Substitutions in an antibody Fv against a Pseudofrankia helicase-associated domain

A tryptophan on a short, largely nonpolar helix is the most distinctive residue of this site. Around it lie valines and alanines, a loop carrying histidine, glycine and proline, and a glutamate from a neighbouring helix. The target is a helicase-associated domain-containing protein from an unclassified Pseudofrankia, possibly just one domain of it, and the binder is an antibody Fv. All structures and binding changes here are computed, and none has been observed experimentally.

Target sequence: MSAPPDPAAEAEAAEFERGLHAIRVHAAGHGTTEVPHGYVDESGFPLAVWVAVQREAHLEQRLGDARRAALVRLPGWRWLWRLSARLDRCDLLRPHSELENDSSQAR

Starting Fv: VH: QVQLVESGGGSVQPGRSLRLSCEASGFTSRVSLLHWVRQPPGKGLEWVSSIVSTVPFIAYADSVKGRFTISRDNARNSLYLQMNSLRLEDTAFYYCAKEDINFVPSSPVKFYWGQGTLVTVSS VL: QSVLTQPPSASGTPGQRVTISCSGSSSNIGALSVYWYQQLPGTAPKLLIYRNDERPSGVPDRFSGSRSGTSASLAISGLRSEDEADYYCAARDINDFFVMVFGTGTKVTVL

Here is the predicted structure of the unmutated complex.
Amino acid sequence: MSAPPDPAAEAEAAEFERGLHAIRVHAAGHGTTEVPHGYVDESGFPLAVWVAVQREAHLEQRLGDARRAALVRLPGWRWLWRLSARLDRCDLLRPHSELENDSSQAR
Amino acid sequence: QVQLVESGGGSVQPGRSLRLSCEASGFTSRVSLLHWVRQPPGKGLEWVSSIVSTVPFIAYADSVKGRFTISRDNARNSLYLQMNSLRLEDTAFYYCAKEDINFVPSSPVKFYWGQGTLVTVSS
Amino acid sequence: QSVLTQPPSASGTPGQRVTISCSGSSSNIGALSVYWYQQLPGTAPKLLIYRNDERPSGVPDRFSGSRSGTSASLAISGLRSEDEADYYCAARDINDFFVMVFGTGTKVTVL
Repeated sequence: MSAPPDPAAEAEAAEFERGLHAIRVHAAGHGTTEVPHGYVDESGFPLAVWVAVQREAHLEQRLGDARRAALVRLPGWRWLWRLSARLDRCDLLRPHSELENDSSQAR
Repeated sequence: QVQLVESGGGSVQPGRSLRLSCEASGFTSRVSLLHWVRQPPGKGLEWVSSIVSTVPFIAYADSVKGRFTISRDNARNSLYLQMNSLRLEDTAFYYCAKEDINFVPSSPVKFYWGQGTLVTVSS
Repeated sequence: QSVLTQPPSASGTPGQRVTISCSGSSSNIGALSVYWYQQLPGTAPKLLIYRNDERPSGVPDRFSGSRSGTSASLAISGLRSEDEADYYCAARDINDFFVMVFGTGTKVTVL
């Protein structure tokens, strides 16, 4: 008897690859990986939610190195939510937001 | 297997507040959209508010913006609705619902409803 | 917030086919998937159809759905007395995924 496949791991990988494809298409058409609140792309993919899930996983140290590497290659990819590095303005950010270096952005 | 149980309904006068709770059992780790949906007695379903289980995305119906606040506590598998400045037209059965967000289009939709809790606003 | 328009009632005799229309707009039904919910008297709603025409496990194949343009339809073939219920369509809005729009509801009566 062979070992059964691991369907949970396969499903998780498929979800990541689907979202990575969607954000790549978006970036190609718009020049950025920034998406509006609640954004759904032309194919019906819930891209804003998917991006937020990847950012959350990274901030909680649950995002694997390969996935992190794939995302940072995207044009304009940011780990912090749509805000400057000032923590006192985090009503749109998590209370313990990690501060990635975004000093390249004029503020 | 997933069950949702609402609580916190009751009778109150206009202008008062109530807090509704919804406890889930059989919790999954998937990203979910959590809803409050209301139904005035003898009338149709009306969406009230939604929150995503893992990120701070929230939406409200126009009729409740500024008065109602949705929140969640994932450690307790709970969803809440704080209802302030209650009006006569807020009288309804309030249902919680849980829906998985599908990132792979062929996945079956999982959508669950609670049994509802009655809120009556009257003088 | 918008609403999807359904006829207030529909009826048939056992064995007949009943259809329920659901009319929306380009931002909801015209752009995104349609759901249908069944609500038996005195009970909570139950998911009946998702992604326009797919059935959850346990829903009989005599329930079918379709979408065309900004409208959707639910058909019940082989009508049975246990199908007497309220039926609601629903859809999300392309402009904000988190907004949910319900139909006005249709009461199906089995004569």

Numbering runs sequentially along each chain and follows no antibody scheme. In the starting model, heavy-chain Phe103 lies against that tryptophan, target Trp50, while heavy-chain Arg30 pairs with target Glu15. CDR-H2 covers the helix around target Ala52, and light-chain Phe97 and Phe98 meet the loop around target Gly38. Each round is compared with the baseline, the best design up to that point.

Round 1 makes heavy-chain p.Phe103Met, which comes out behind in the prediction. The phenylalanine, in CDR-H3, nestles among target Glu15, Phe45, Pro46, Val49 and Trp50. Methionine keeps most of these neighbours but loses Pro46, and the pose shifts. A flexible thioether probably fills this hollow less well than a flat ring, which can also lie against proline.

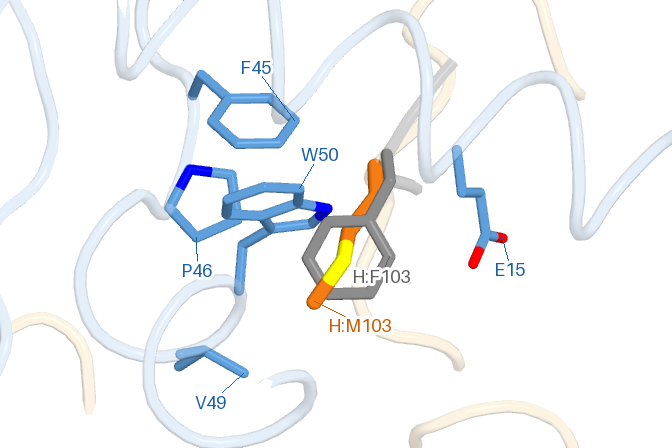
Heavy-chain p.Phe103Met, with the old side chain in gray, the new one in orange, and target Glu15, Phe45, Pro46, Val49 and Trp50 in blue. In every panel, a dashed line is a polar contact in that particular model; the description keeps to bonds found in a majority of the models.

In round 2, heavy-chain p.Val52Trp is predicted to be severely damaging. The CDR-H2 valine only grazes target Val49, and with tryptophan there the Fv cannot be placed reliably. A light contact need not mean spare room, and the indole is probably too bulky.

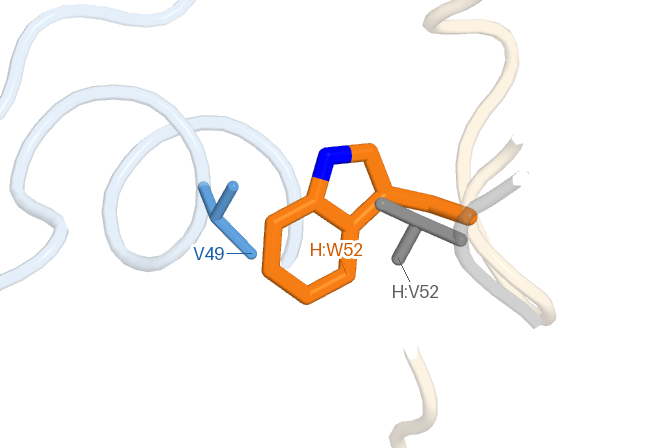
Heavy-chain p.Val52Trp with target Val49.

Round 3 brings light-chain p.Asp96Arg, predicted to be tolerated with no real gain. The CDR-L3 aspartate brushes target His37 and Gly38, whereas arginine finds no lasting partner and the pose moves. That even a charge reversal makes so little difference suggests the aspartate contributes little. It stays for now.

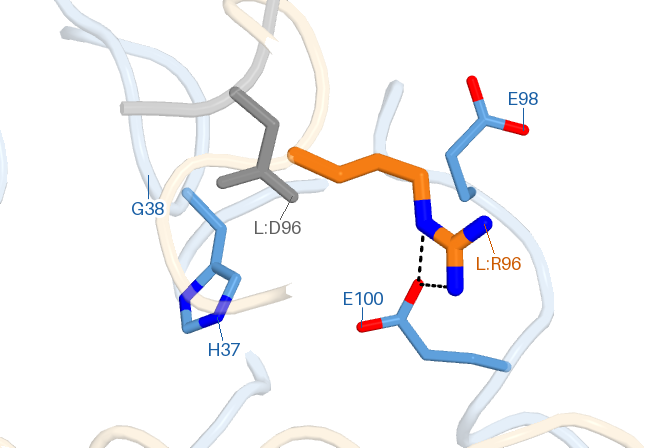
Light-chain p.Asp96Arg with target His37, Gly38, Glu98 and Glu100.

Heavy-chain p.Phe111Glu, in round 4, is predicted to stabilize the complex and enters the baseline. Neither side chain at this CDR-H3 position makes steady contact with the target, so the contacts do not explain the gain. An indirect effect on how the loop sits is possible.

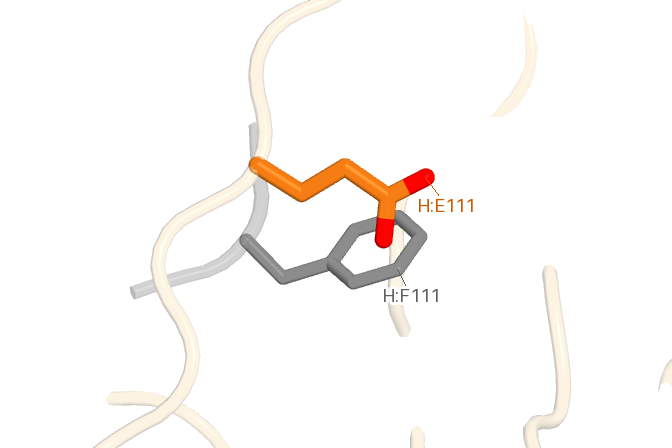
Heavy-chain p.Phe111Glu, with no target residue close enough to draw.

Round 5 tests light-chain p.Val99Tyr, and it comes out behind the new baseline in the prediction. This CDR-L3 position has no consistent target contact before or after, yet the pose changes. The larger ring may disturb neighbouring light-chain Phe97 and Phe98, though the contacts themselves offer no explanation.

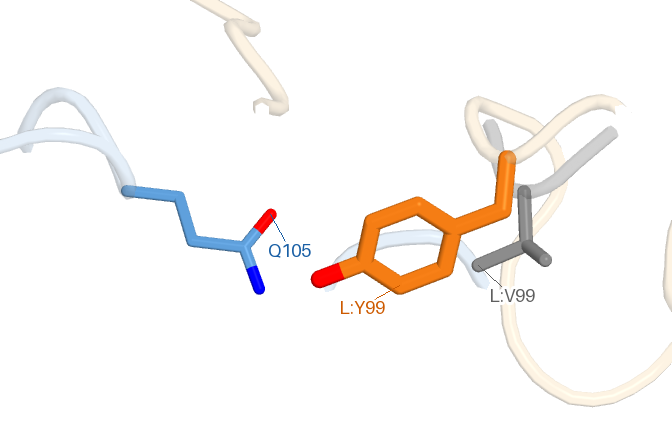
Light-chain p.Val99Tyr with target Gln105.

With heavy-chain p.Val55Ala in round 6, the complex is predicted to be strongly destabilized. In the current baseline this CDR-H2 valine rests on target Ala52 and Val53, and the alanine variant yields no dependable binding arrangement. The two lost methyl groups are probably needed to reach a helix face made of such short side chains.

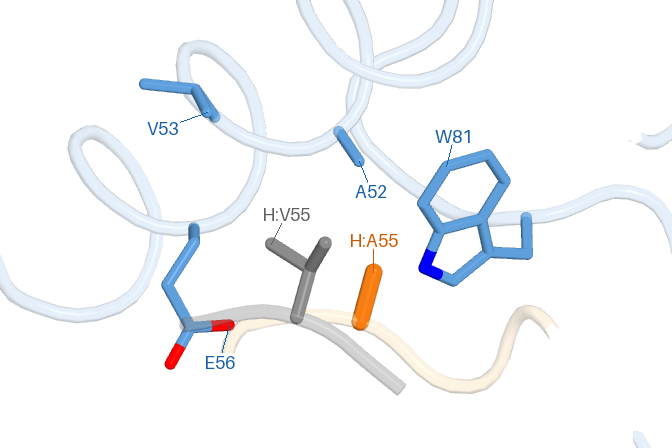
Heavy-chain p.Val55Ala with target Ala52, Val53, Glu56 and Trp81.

Round 7 combines heavy-chain p.Ile58Phe + light-chain p.Asp96Tyr, and the pair comes out far behind in the prediction. Beforehand, the CDR-H2 isoleucine hydrogen-bonds through its backbone to target His37 and leans on target Ser104, while the aspartate skims target His37 and Gly38. Afterwards the position of the Fv is uncertain. New rings may crowd the His37 region, but neither substitution can be singled out.

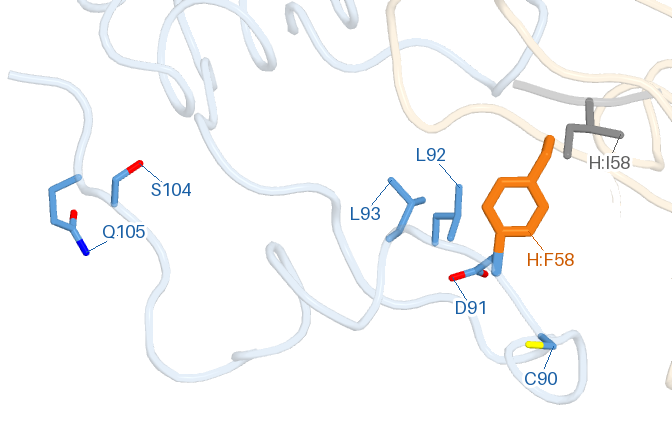
Heavy-chain p.Ile58Phe with target Cys90, Asp91, Leu92, Leu93, Ser104 and Gln105.

Round 8 makes heavy-chain p.Phe103Tyr, which is predicted to be highly damaging. Tyrosine still meets target Glu15, Phe45, Pro46 and Trp50, but loses Val49. The only chemical difference is a hydroxyl, which is costly to bury without a hydrogen-bond partner and may push the ring out of place. Taken with the methionine result, this suggests a hollow selective for both shape and nonpolar character.

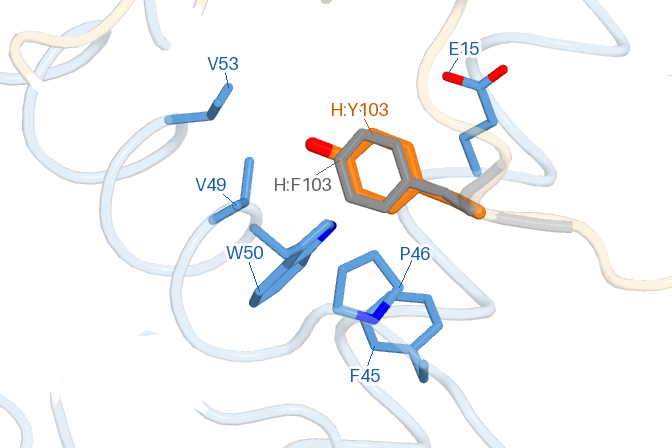
Heavy-chain p.Phe103Tyr with target Glu15, Phe45, Pro46, Val49, Trp50 and Val53.

Next door, in round 9, heavy-chain p.Val104Leu is predicted to be essentially neutral. Both side chains lie against target Ala14 and Glu15, although the pose adjusts. The extra carbon seems to fit without reaching anything new, and the baseline keeps valine.

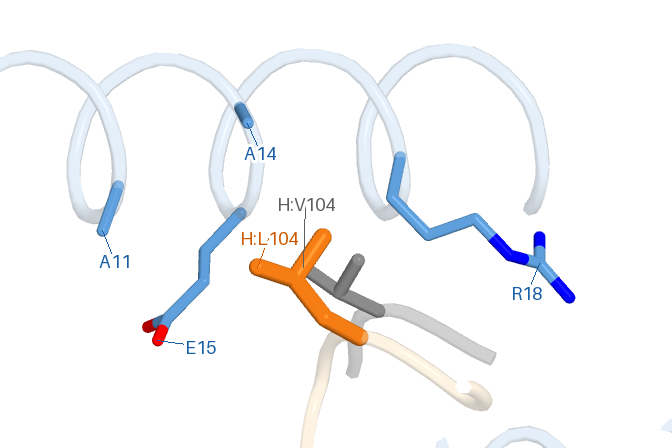
Heavy-chain p.Val104Leu with target Ala11, Ala14, Glu15 and Arg18.

Light-chain p.Asn95Tyr, in round 10, is predicted to destabilize the complex greatly. The CDR-L3 asparagine makes only glancing contact with target Gly38, and tyrosine leaves no trustworthy model of the complex. So faint a contact hardly accounts for this. Asparagine often supports tight turns, and it may be holding the loop in shape.

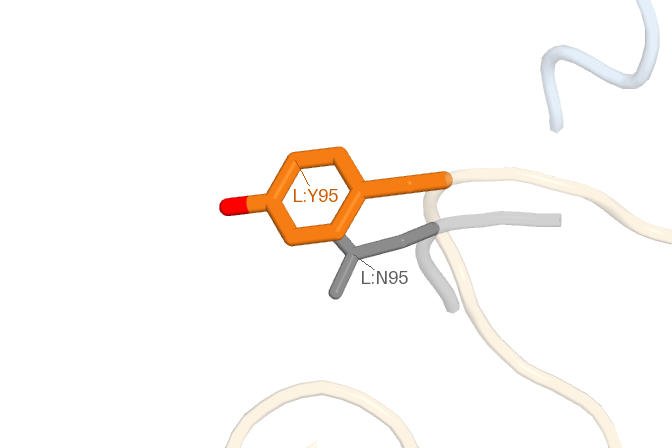
Light-chain p.Asn95Tyr, with no target residue near enough to show.

In round 11, heavy-chain p.Phe57Val comes out a long way behind in the prediction. This CDR-H2 phenylalanine spans target His37, Ala48, Val49 and Ala52, bridging loop and helix. With valine, no convincing docked arrangement emerges. A short side chain branched at its first carbon probably cannot reach across that gap.

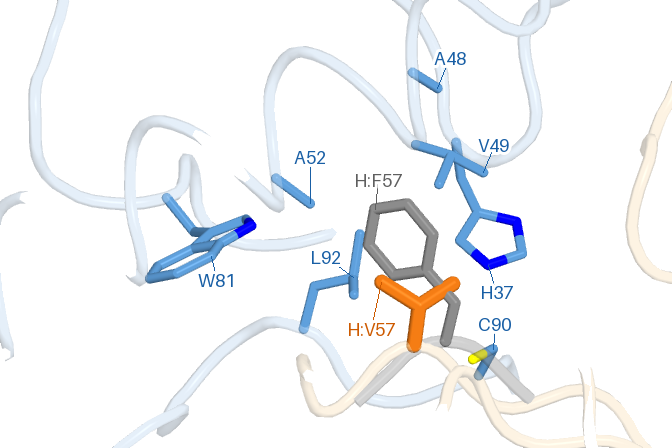
Heavy-chain p.Phe57Val with target His37, Ala48, Val49, Ala52, Trp81, Cys90 and Leu92.

Round 12 pairs light-chain p.Ile94Lys + p.Asp96Asn, a combination predicted to be advantageous, and both pass into the baseline. Isoleucine sits against target Val40, which lysine only brushes, while asparagine keeps the aspartate's faint contact with target His37 and Gly38. The pose shifts, but no new contact explains the gain. A more positive CDR-L3 might suit the acidic stretch after target Val40, although arginine at light-chain position 96 brought no predicted benefit earlier. The credit cannot be divided between the two.

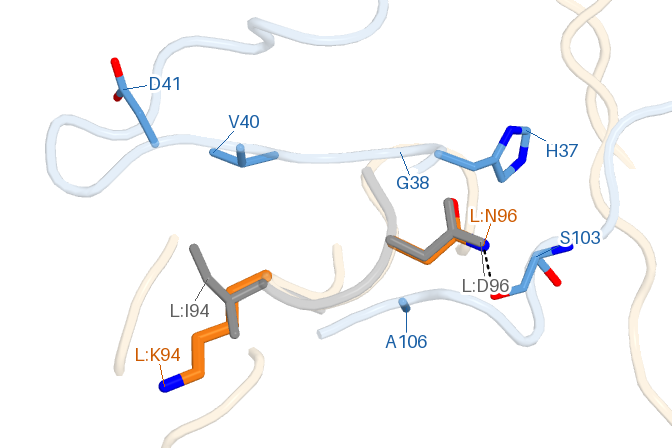
Light-chain p.Ile94Lys + p.Asp96Asn with target His37, Gly38, Val40, Asp41, Ser103 and Ala106.

Round 13 repeats heavy-chain p.Val55Ala on this baseline, where it is predicted to be damaging, though less severely than before. Valine now touches target Ala52, Val53 and Glu56, and alanine gives up Val53. As the pose moves, heavy-chain Pro56 leaves target Trp81 and light-chain Phe97 picks up target Val49. The exchange is unfavorable overall, consistent with CDR-H2 needing enough bulk to cover the helix.

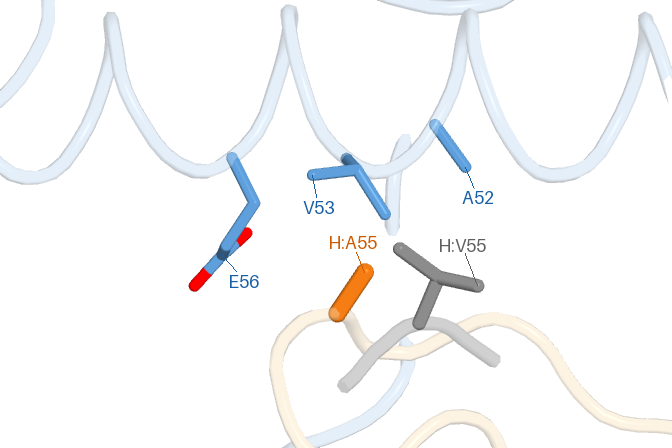
Heavy-chain p.Val55Ala with target Ala52, Val53 and Glu56.

Heavy-chain p.Phe57Trp + light-chain p.Asn95Asp, in round 14, comes out behind in the prediction. Tryptophan retains the phenylalanine's contacts with target His37, Ala48, Ala52 and Trp81 but loses Val49. Aspartate still grazes target His37 but, unlike asparagine, misses Gly38. In the shifted pose, heavy-chain Val55 and Pro56 part from target Val53 and Trp81 respectively, while light-chain Phe97 gains target Val49. The indole may be levering CDR-H2 away, but the added charge could equally be responsible.

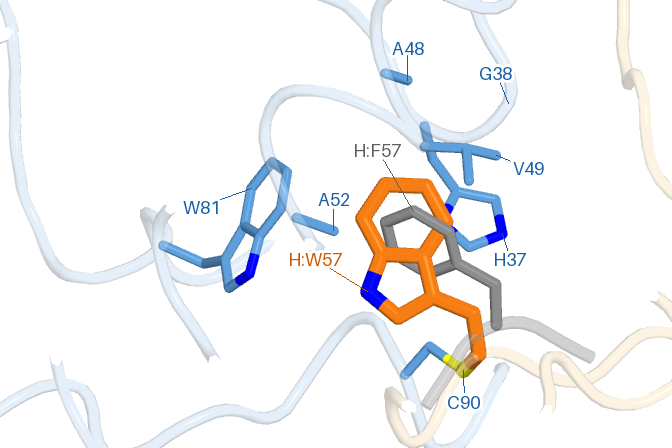
Heavy-chain p.Phe57Trp with target His37, Gly38, Ala48, Val49, Ala52, Trp81 and Cys90.

For round 15 the substitution is heavy-chain p.Phe57Leu, which comes out ahead in the prediction and is carried forward. Leucine keeps target His37, Val49 and Ala52 while releasing Ala48 and Trp81. The pose resettles, heavy-chain Ile58 recovers the backbone hydrogen bond to target His37 seen in an earlier baseline, and light-chain Phe97 reaches target Val49. That Phe97 contact also appeared in the two preceding rounds, so it is not sufficient alone. Leucine plausibly offers the reach that valine lacks while letting the backbone settle better than it does with a ring.

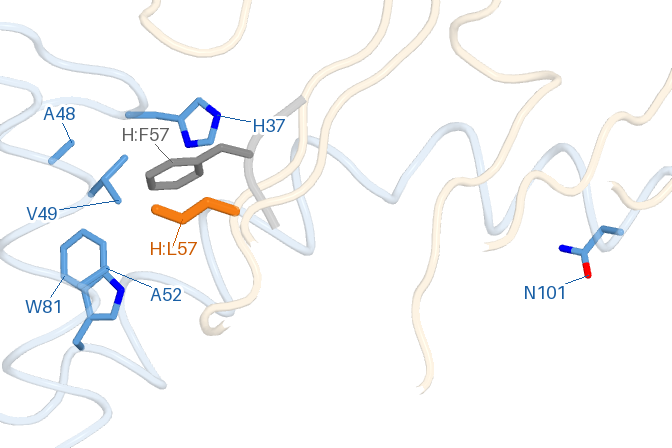
Heavy-chain p.Phe57Leu with target His37, Ala48, Val49, Ala52, Trp81 and Asn101.

Round 16 joins heavy-chain p.Thr54Val + p.Val55Ala, and the pair is predicted to be tolerated, leaving the baseline unchanged. Threonine only skims target Val53 and Glu56, whereas its nonpolar counterpart valine sits firmly on Val53. Alanine keeps target Ala52 but drops Val53 and Glu56, and the pose shifts. Since the alanine alone was unfavorable on earlier baselines, the new valine may be compensating by taking over the cover of target Val53.

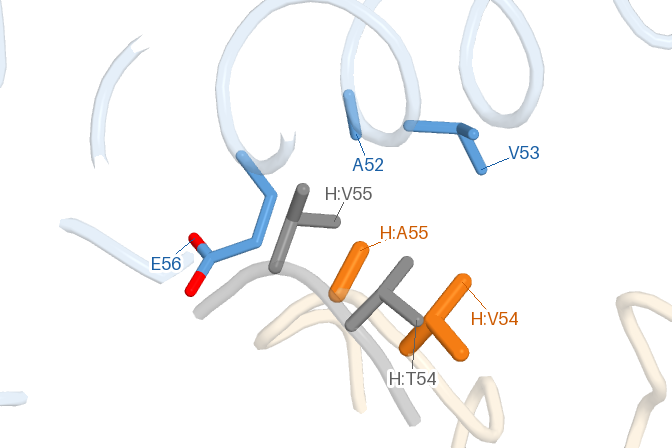
Heavy-chain p.Thr54Val + p.Val55Ala with target Ala52, Val53 and Glu56.

In round 17, heavy-chain p.Arg30Tyr is predicted to destabilize the complex severely. The CDR-H1 arginine forms a salt bridge with target Glu15, while uncharged tyrosine holds no steady contact. The pose moves and heavy-chain Val104 loses target Ala14, suggesting that the ion pair also helps hold CDR-H3 against that helix.

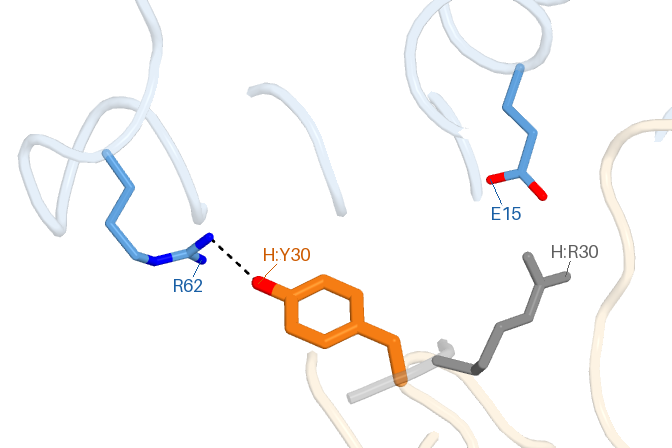
Heavy-chain p.Arg30Tyr with target Glu15 and Arg62.

The best design overall is the one from round 15, carrying heavy-chain p.Phe57Leu + p.Phe111Glu and light-chain p.Ile94Lys + p.Asp96Asn. It comes out far ahead of the start in the prediction, although its interface is modelled with only moderate confidence.

Final Fv: VH: QVQLVESGGGSVQPGRSLRLSCEASGFTSRVSLLHWVRQPPGKGLEWVSSIVSTVPLIAYADSVKGRFTISRDNARNSLYLQMNSLRLEDTAFYYCAKEDINFVPSSPVKEYWGQGTLVTVSS VL: QSVLTQPPSASGTPGQRVTISCSGSSSNIGALSVYWYQQLPGTAPKLLIYRNDERPSGVPDRFSGSRSGTSASLAISGLRSEDEADYYCAARDKNNFFVMVFGTGTKVTVL

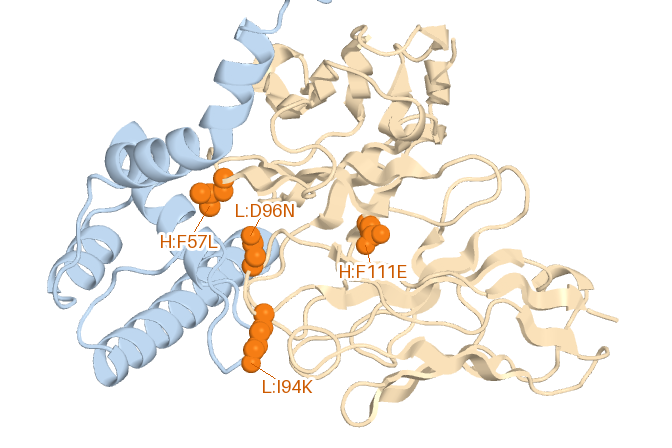
The whole final complex, with the target in pale blue, the Fv in pale orange and the side chains that differ from the start as orange spheres.

Against this target, the predictions favor closely fitted nonpolar side chains with a salt bridge alongside. Heavy-chain position 103 does best with phenylalanine in the hollow by target Phe45, Pro46, Val49 and Trp50, and heavy-chain position 30 with arginine facing target Glu15. Leucine is preferred at heavy-chain 57, between target His37 and the helix, with the backbone of heavy-chain Ile58 bonded to His37. Target Val53 appears to need a CDR-H2 valine over it, from heavy-chain 55 or possibly 54, while heavy-chain 104 accepts valine or leucine. Light-chain Phe97 and Phe98 cover the loop around target Gly38, with a backbone hydrogen bond from Phe97, though neither was varied. Glutamate at heavy-chain 111 and the light-chain Lys94 and Asn96 pair are also favored, for reasons the contacts leave open.

The predictions argue against methionine or tyrosine at heavy-chain 103, giving up the salt bridge, shortening heavy-chain 57 to valine, and trimming heavy-chain 55 on its own. They also disfavor large aromatic rings at heavy-chain 52 and light-chain 95 and 99, even though these positions make little or no contact with the target.